# Substitutions in a nanobody against DNA-3-methyladenine glycosylase II

The starting design is a nanobody that sits against its target, DNA-3-methyladenine glycosylase II, through CDR2, CDR3 and nearby framework residues.

Target sequence: MSKKLPYEFYNRHVVEVAKDLLGKKLVFGGIEGIITETEAYRGFDDEASHAFKGPTTRSRIMFGRAGYTYVYMIYGMYYCLNVTAEELGEAAAALIRGLKLPDLHLNGPGKLCKYLQITKLQNGIDLTNSSQMYIEEGVTVNQYNTTPRIGIKKAVDKPWRFYYPVL

Starting design: EVQLVESGGGLVQPGGSLRLSCAASGFTVSDYNMGWFRQAPGQEREFVAAILSVDDDTDYSDSAEGRFTISRDNAKNTVYLQMNSLKPEDTGVYFCARVEPEIFSYDADVWGQGTQVTVSS

Backbone model:
Amino acid sequence: MSKKLPYEFYNRHVVEVAKDLLGKKLVFGGIEGIITETEAYRGFDDEASHAFKGPTTRSRIMFGRAGYTYVYMIYGMYYCLNVTAEELGEAAAALIRGLKLPDLHLNGPGKLCKYLQITKLQNGIDLTNSSQMYIEEGVTVNQYNTTPRIGIKKAVDKPWRFYYPVL
Amino acid sequence: EVQLVESGGGLVQPGGSLRLSCAASGFTVSDYNMGWFRQAPGQEREFVAAILSVDDDTDYSDSAEGRFTISRDNAKNTVYLQMNSLKPEDTGVYFCARVEPEIFSYDADVWGQGTQVTVSS
């Protein structure tokens, strides 16, 4: 039976999705990793996401159905892997910032995308139905840290970054 | 000093075309992400198009997709916006910017002064 997280997991408030993604297993390209760090972003009520009117071709996925990947490049060098959340029409996404493999901790969104070879080609994947990329149950995370998000200029006080120490 | 200077605006009939240019100085255009924004009277500045430094990937607003093309000429250190099938709704001041992609938008750290585009019969 598939252990893939169902649509209902993603179709919740993005803060809850980001917290609950900790400990879940990301599967892509024959590689499995345990998610160790996430951040939550919401569209029009989150200044760090900076509400703009209307999506772009790149960001259209965020306004769509929950449970999709959203992959974009930053600084001309790094891809960032996000998972869409909340109801259709709500712009919300959880950024995956850390991934633990058996002998390696990928502690950065660009680092994990580079290692897994996640690029724009993985943008718009349905994580609930894809055989190529999905998230499934992993380990239970009973304790985690909550801090402000990293590398943003606005809404810097929202405690929407979640992570736990990797042993 | 970092500077962006736009040109190529003007008056055009609906259905017409214009090509905007953005000459950059003080930095190398190919090392950065670049974008175009526009502002109609009484409106906030809105995103139109971006071109990324890696792979020259492009992104467009819904209103620009299919009609506008952003490009760059690295030898001239210049970014272009080719605007086809222009509509009265495209009227506004067009700004070139140096940008970084954010999750929902593009954040600009350098702006040009703008060039006026007017689409009217």

All structures here are generated by a model, and the binding effects are predicted from them rather than measured. Numbering is sequential along each chain, not an antibody scheme.

In CDR3, Ile103 and Phe104 rest on a partly aromatic surface around target Tyr41 and Met62. In CDR2, Asp59 forms a salt bridge with target Arg58, and Asp57 forms another with target Lys120. From the framework, Phe47 lies against target Thr56, while Asp62 and Glu65 pair with target Arg60.

Each mutant is made from, and compared with, the incumbent, the best nanobody so far.

## Glu100→Leu, Pro101→Trp, Glu102→Gln and Phe104→Gln

Problem: Glu100 contacts target Tyr75, Pro101 grazes the surface nearby, the Glu102 backbone hydrogen-bonds to target Arg58, and Phe104 rests on target Tyr41, Met62 and their neighbours. What happens when all four change?

Solution: The mutant is a far poorer predicted binder, with no reliable placement on the target. Losing the Phe104 ring or reshaping the loop could be responsible, but the effects cannot be separated.

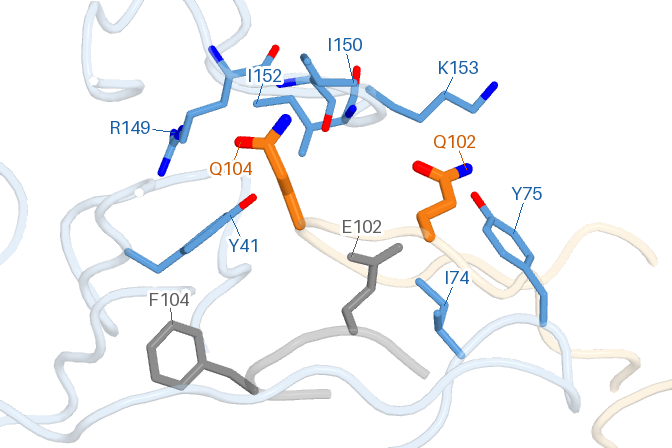
Phe104→Gln and Glu102→Gln are overlaid on the incumbent's pose near target Tyr41, Tyr75 and Lys153, with old side chains gray, new ones orange and target residues blue. Each close-up shows one of several predicted models, with close polar atoms joined by dashes; the text goes by what most predictions agree on, which may be fewer bonds.

## Phe104→Asn

Problem: Phe104 touches target Tyr41, Arg42, Gly43, Phe52, Met62 and Ala91. How does a small amide fare in its place?

Solution: Asparagine is predicted to destabilize the complex greatly, and no convincing pose emerges. A short polar side chain probably cannot cover the surface that the ring buries.

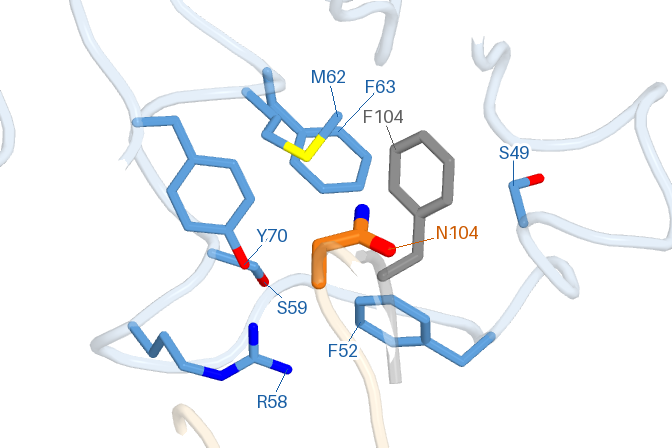
Phe104→Asn is overlaid on the incumbent's pose near target Phe52, Met62 and Phe63.

## Ser105→Ala

Problem: Ser105 in CDR3 hydrogen-bonds to target Arg58 through its backbone. What does removing its hydroxyl do?

Solution: The result is a better predicted binder, which becomes the incumbent. The backbone bond survives, Pro101 now rests on target Tyr72, the Ile103 backbone bonds to that same tyrosine, and Phe104 reaches target Asp46. Alanine may act indirectly, by adjusting how the loop sits.

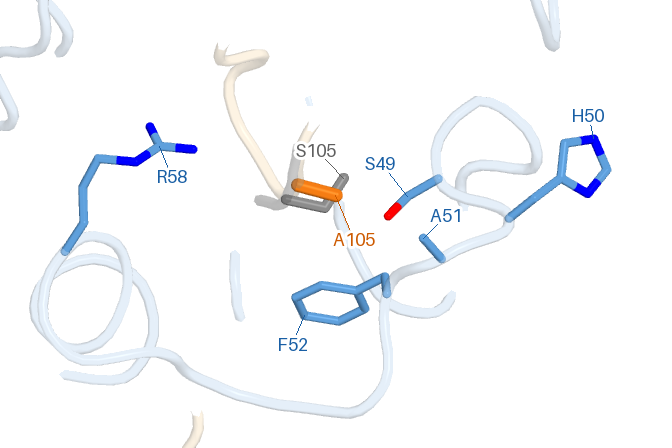
Ser105→Ala is shown with target His50, Phe52 and Arg58.

## Leu52→Glu

Problem: Leu52 in CDR2 has no consistent contact with the target. Does a negative charge here matter?

Solution: Glutamate is predicted to stabilize the complex and is carried forward. Glu52 forms a salt bridge with target Lys120, although the bridge from binder Asp107 to target Lys153 is lost. The likely gain is a charge pair that leucine cannot offer.

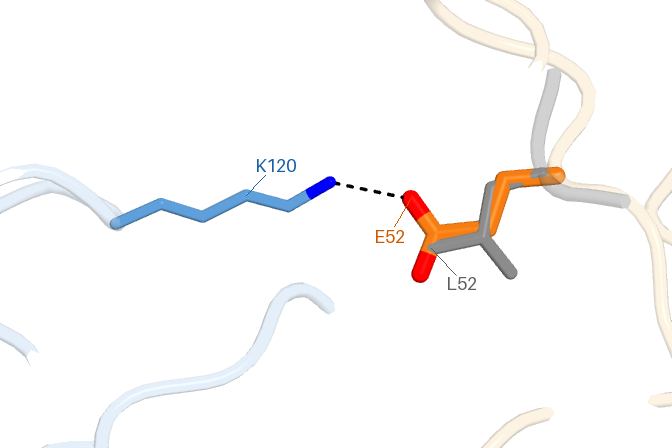
Leu52→Glu is shown with target Lys120.

## Asp59→Ser

Problem: Asp59 hydrogen-bonds to target Thr56 and the backbone of target Thr57 and Arg58, and it also lies against that arginine in a salt bridge. What follows from a change to serine?

Solution: A large destabilization is predicted, and the nanobody's position becomes uncertain. A lone, uncharged hydroxyl presumably cannot replace a carboxylate that accepts several hydrogen bonds at once.

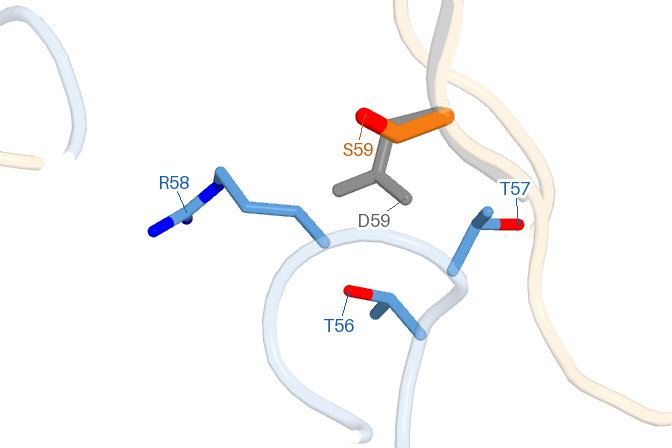
Asp59→Ser is overlaid on the incumbent's pose beside target Thr56, Thr57 and Arg58.

## Ile103→Pro

Problem: Ile103 nestles among target Tyr41, Met62, Tyr70 and Tyr72, and its backbone hydrogen-bonds to the latter two. How does proline compare?

Solution: This mutant is a poorer predicted binder. Pro103 still touches target Tyr41 and Met62 and bonds to target Tyr70, but it loses the packing against Tyr70 and both interactions with target Tyr72. Its compact ring and missing backbone NH plausibly explain this. Gains between binder Phe104 and target Ala91, and binder Asp107 and target Lys153, do not compensate.

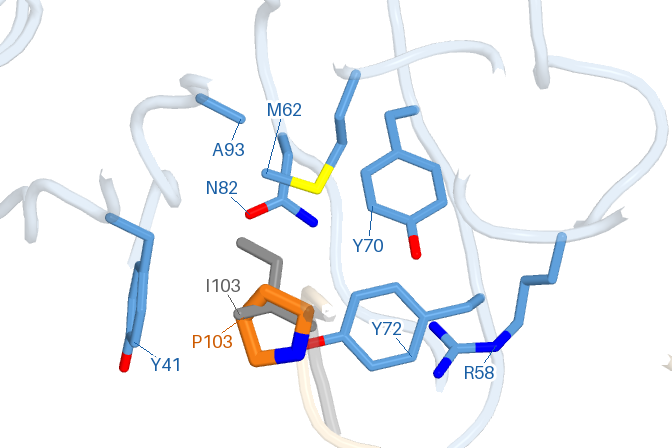
Ile103→Pro is shown among target Tyr41, Met62, Tyr70 and Tyr72.

## Ile103→Arg

Problem: The same isoleucine, among the target's tyrosines and Met62, becomes long and positively charged. What is the effect?

Solution: Arginine is predicted to destabilize the complex strongly. It makes side-chain hydrogen bonds to target Tyr72 and Asn82, but gives up packing against target Tyr70 and the backbone bond to Tyr72. Burying a charge in this largely nonpolar pocket probably costs more than the new bonds return.

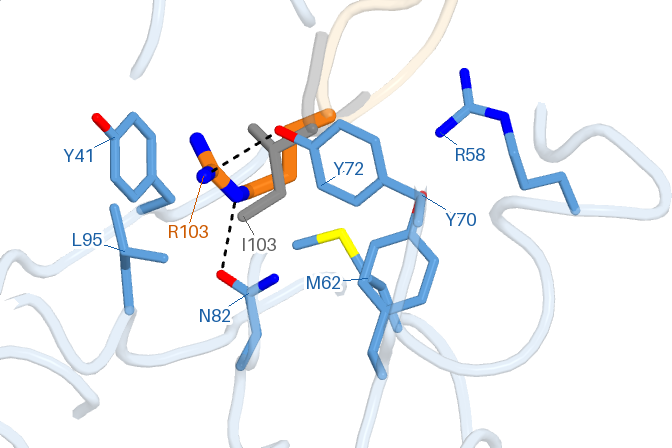
Ile103→Arg is shown with target Tyr41, Tyr70, Tyr72 and Asn82.

## Asp57→Lys

Problem: Asp57 forms a salt bridge with target Lys120. What does reversing its charge do?

Solution: The reversal yields a much poorer predicted binder, for which no dependable pose is found. Lysine removes the charge pair and probably repels target Lys120 as well.

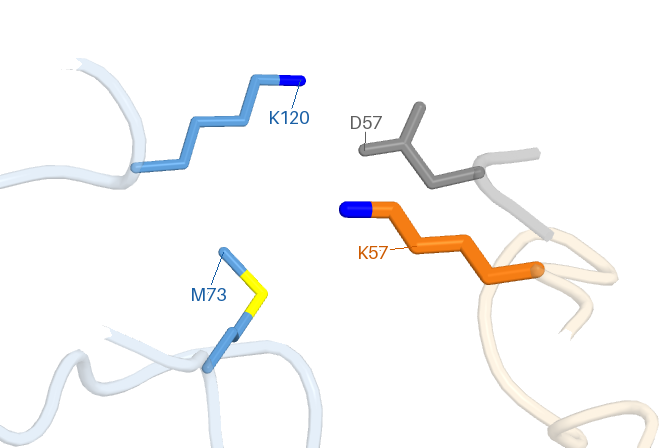
Asp57→Lys is shown with target Met73 and Lys120.

## Asp31→Asn, Asp56→Ser, Glu102→Thr and Ala105→Ser

Problem: Asp31 in CDR1 and Asp56 in CDR2 make no lasting target contact, while Glu102 and Ala105 bond to target Arg58 through their backbones. What comes of removing three acids and restoring Ser105?

Solution: Together the substitutions are predicted to stabilize the complex, and this mutant becomes the incumbent. Both backbone bonds persist, Asn31 and Ser56 remain without steady partners, and Ile103 gains packing against target Asn82. These contacts do not clearly explain the improvement, and no single substitution can take the credit.

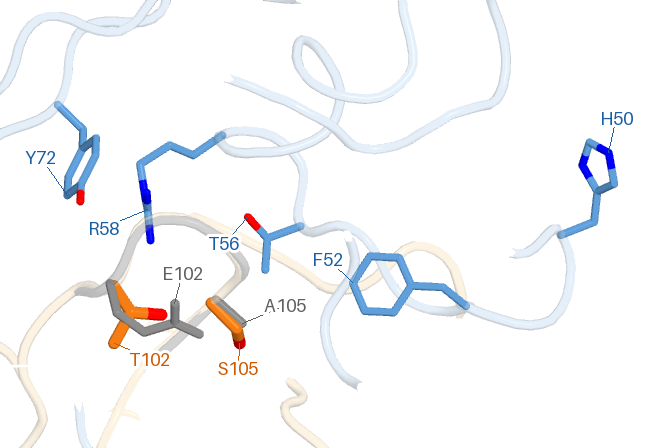
Glu102→Thr and Ala105→Ser are shown with target Phe52, Arg58 and Tyr72.

## Thr102→Tyr

Problem: Thr102 meets target Arg58 through a backbone hydrogen bond. How does a large aromatic side chain fare here?

Solution: Tyrosine makes a poorer predicted binder. Its backbone bond holds, but Glu100 loses contact with target Ile74, Ile103 with target Asn82, and the Phe104 backbone with target Ser59. The bulky ring may shift the loop and unseat its neighbours.

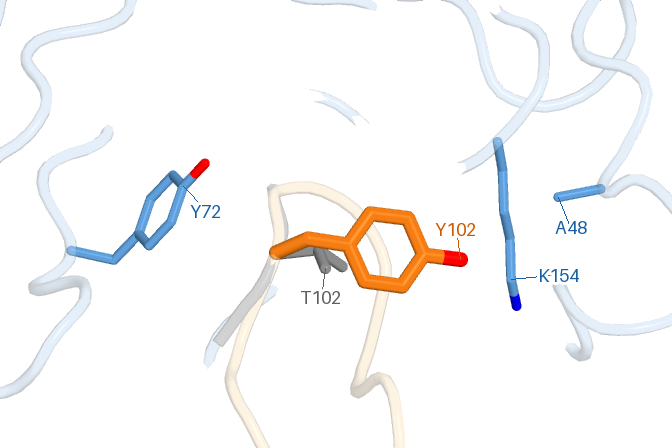
Thr102→Tyr is shown with target Ala48, Tyr72 and Lys154.

## Val54→Ile, Asp59→Leu, Thr102→Ala and Ser105→Arg

Problem: Val54 in CDR2 touches target Met73 and Gly76. Asp59 and the backbones of Thr102 and Ser105 all engage target Arg58. What do these substitutions do together?

Solution: They are predicted to destabilize the complex severely, leaving no trustworthy pose. Given the earlier serine mutant, loss of the Asp59 carboxylate is a reasonable suspect. Arg105 might also repel target Arg58, but neither cause is isolated.

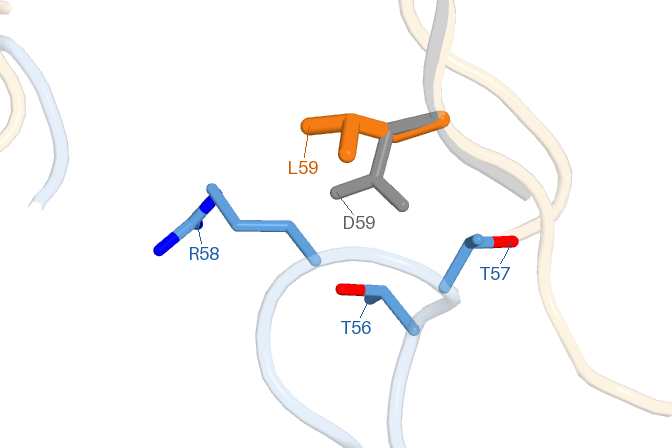
Asp59→Leu is overlaid on the incumbent's pose beside target Thr56, Thr57 and Arg58.

## Ile103→Val

Problem: Ile103 now contacts target Tyr41, Met62, Tyr70, Tyr72 and Asn82. Does shortening it by one carbon matter?

Solution: The valine mutant is a poorer predicted binder. It no longer packs against target Tyr70 or Asn82 and loses the backbone bond to target Tyr72, while Glu100 parts from target Ile74. Hydrophobic character alone seems insufficient without isoleucine's reach.

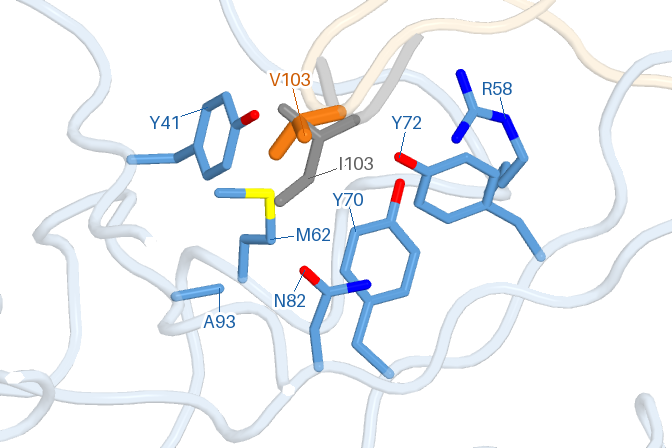
Ile103→Val is shown with target Tyr41, Met62, Tyr70, Tyr72 and Asn82.

## Asp59→Asn

Problem: Asp59 combines hydrogen bonds along target Thr56 to Arg58 with a salt bridge to that arginine. How does a neutral residue of similar shape compare?

Solution: Asparagine is predicted to destabilize the complex. It preserves this position's hydrogen bonds and packing, but the salt bridge disappears, as does the bond from binder Tyr106 to target Arg58. The penalty is milder than serine's on an earlier incumbent, suggesting that shape and charge both contribute.

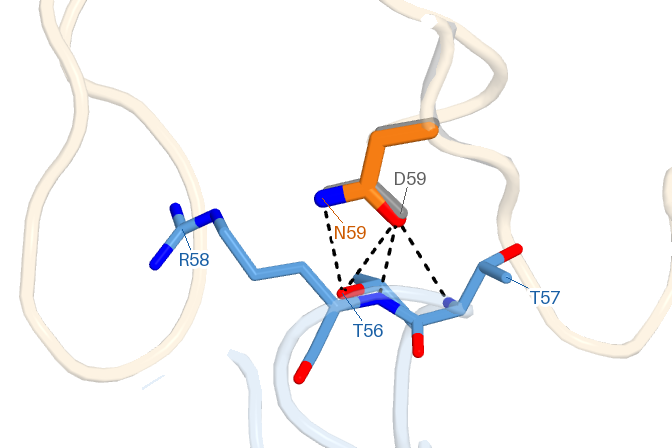
Asp59→Asn is shown with target Thr56, Thr57 and Arg58.

## Glu52→Leu, Val54→Ile, Pro101→Glu and Asp107→Ser

Problem: Glu52 pairs with target Lys120, and Val54 touches target Met73 and Gly76. In CDR3, Pro101 rests on target Tyr72 and Asp107 on target Lys153. How does the combined mutant fare?

Solution: It is a far poorer predicted binder. Leu52 and Ser107 have no steady partners, Ile54 keeps only target Gly76, and Glu101 merely brushes the surface. Asp59 loses its salt bridge and Glu100 some of its contacts, though the Ile103 backbone gains a bond to target Arg58. The damage may be spread across both loops.

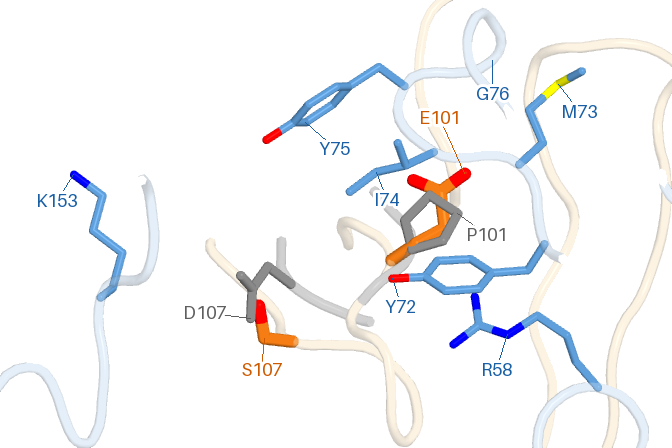
Pro101→Glu and Asp107→Ser are shown with target Arg58, Tyr72, Tyr75 and Lys153.

## Phe104→Gln

Problem: In the incumbent, Phe104 lies against target Tyr41, Arg42, Gly43 and Met62, and its backbone bonds to target Ser59. What does glutamine do on its own?

Solution: The substitution is predicted to destabilize the complex. Gln104 makes only glancing contacts, which supports the inference that this site favors a broad nonpolar ring over an amide. The loss is smaller than with asparagine, but the two mutants come from different incumbents.

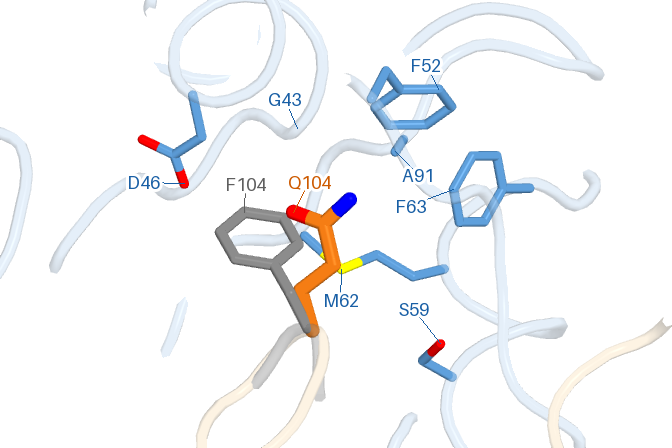
Phe104→Gln is shown with target Gly43, Phe52, Ser59 and Met62.

## Asp55→Tyr, Ile103→Leu, Phe104→Ile and Tyr106→Gln

Problem: Asp55 in CDR2 forms a salt bridge with target Lys120, Ile103 and Phe104 share target Tyr41 and Met62, and Tyr106 hydrogen-bonds to target Arg58. What results from replacing all four?

Solution: The mutant is a much poorer predicted binder and cannot be placed with confidence. Positions 103 and 104 stay hydrophobic but change shape, while a charge partner for target Lys120 is removed. Any of these changes, or the loss of Tyr106, could contribute.

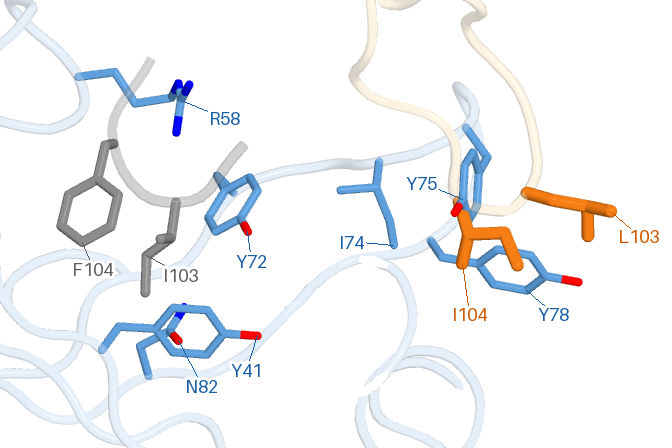
Ile103→Leu and Phe104→Ile are overlaid on the incumbent's pose near target Tyr41, Tyr72 and Asn82.

## The best design and what the target favors

The best design is the mutant made by Asp31→Asn, Asp56→Ser, Glu102→Thr and Ala105→Ser, which also inherits Leu52→Glu. Position 105 is thus back to its starting serine. This nanobody is a far better predicted binder than the starting design, and its interface is modelled with confidence.

Final sequence: EVQLVESGGGLVQPGGSLRLSCAASGFTVSNYNMGWFRQAPGQEREFVAAIESVDSDTDYSDSAEGRFTISRDNAKNTVYLQMNSLKPEDTGVYFCARVEPTIFSYDADVWGQGTQVTVSS

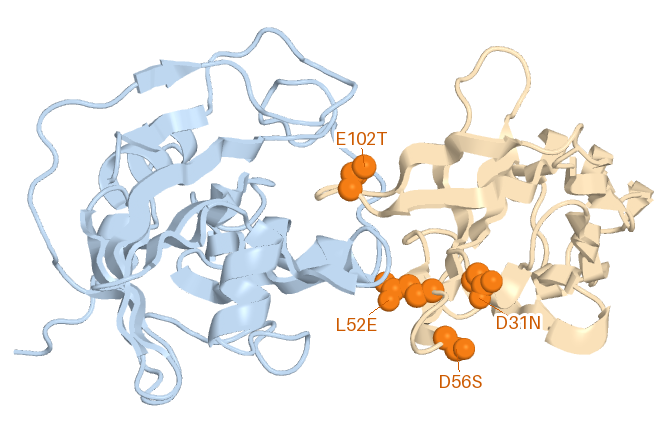
The whole final complex shows the target in pale blue and the binder in pale orange, with side chains that differ from the start as orange spheres.

The predictions favor a closely fitted hydrophobic pair in CDR3: isoleucine at 103 among the target's tyrosines and Met62, and phenylalanine at 104 beside it. Shorter or charged residues at 103 and amides at 104 are disfavored.

They also favor acids facing the target's basic residues. Aspartate at 59 supplies both hydrogen bonds and charge at target Arg58, while Glu52, Asp55 and Asp57 gather around target Lys120. Neutralizing position 59 or placing a positive charge at 57 is best avoided, whereas the unpaired acids at 31, 56 and 102 appear dispensable, at least when replaced together.

Positions 102 and 105 hold target Arg58 through their backbones. Here the predictions favor modest side chains, with threonine over tyrosine at 102 and either serine or alanine at 105, probably because these leave Ile103 and Phe104 well seated.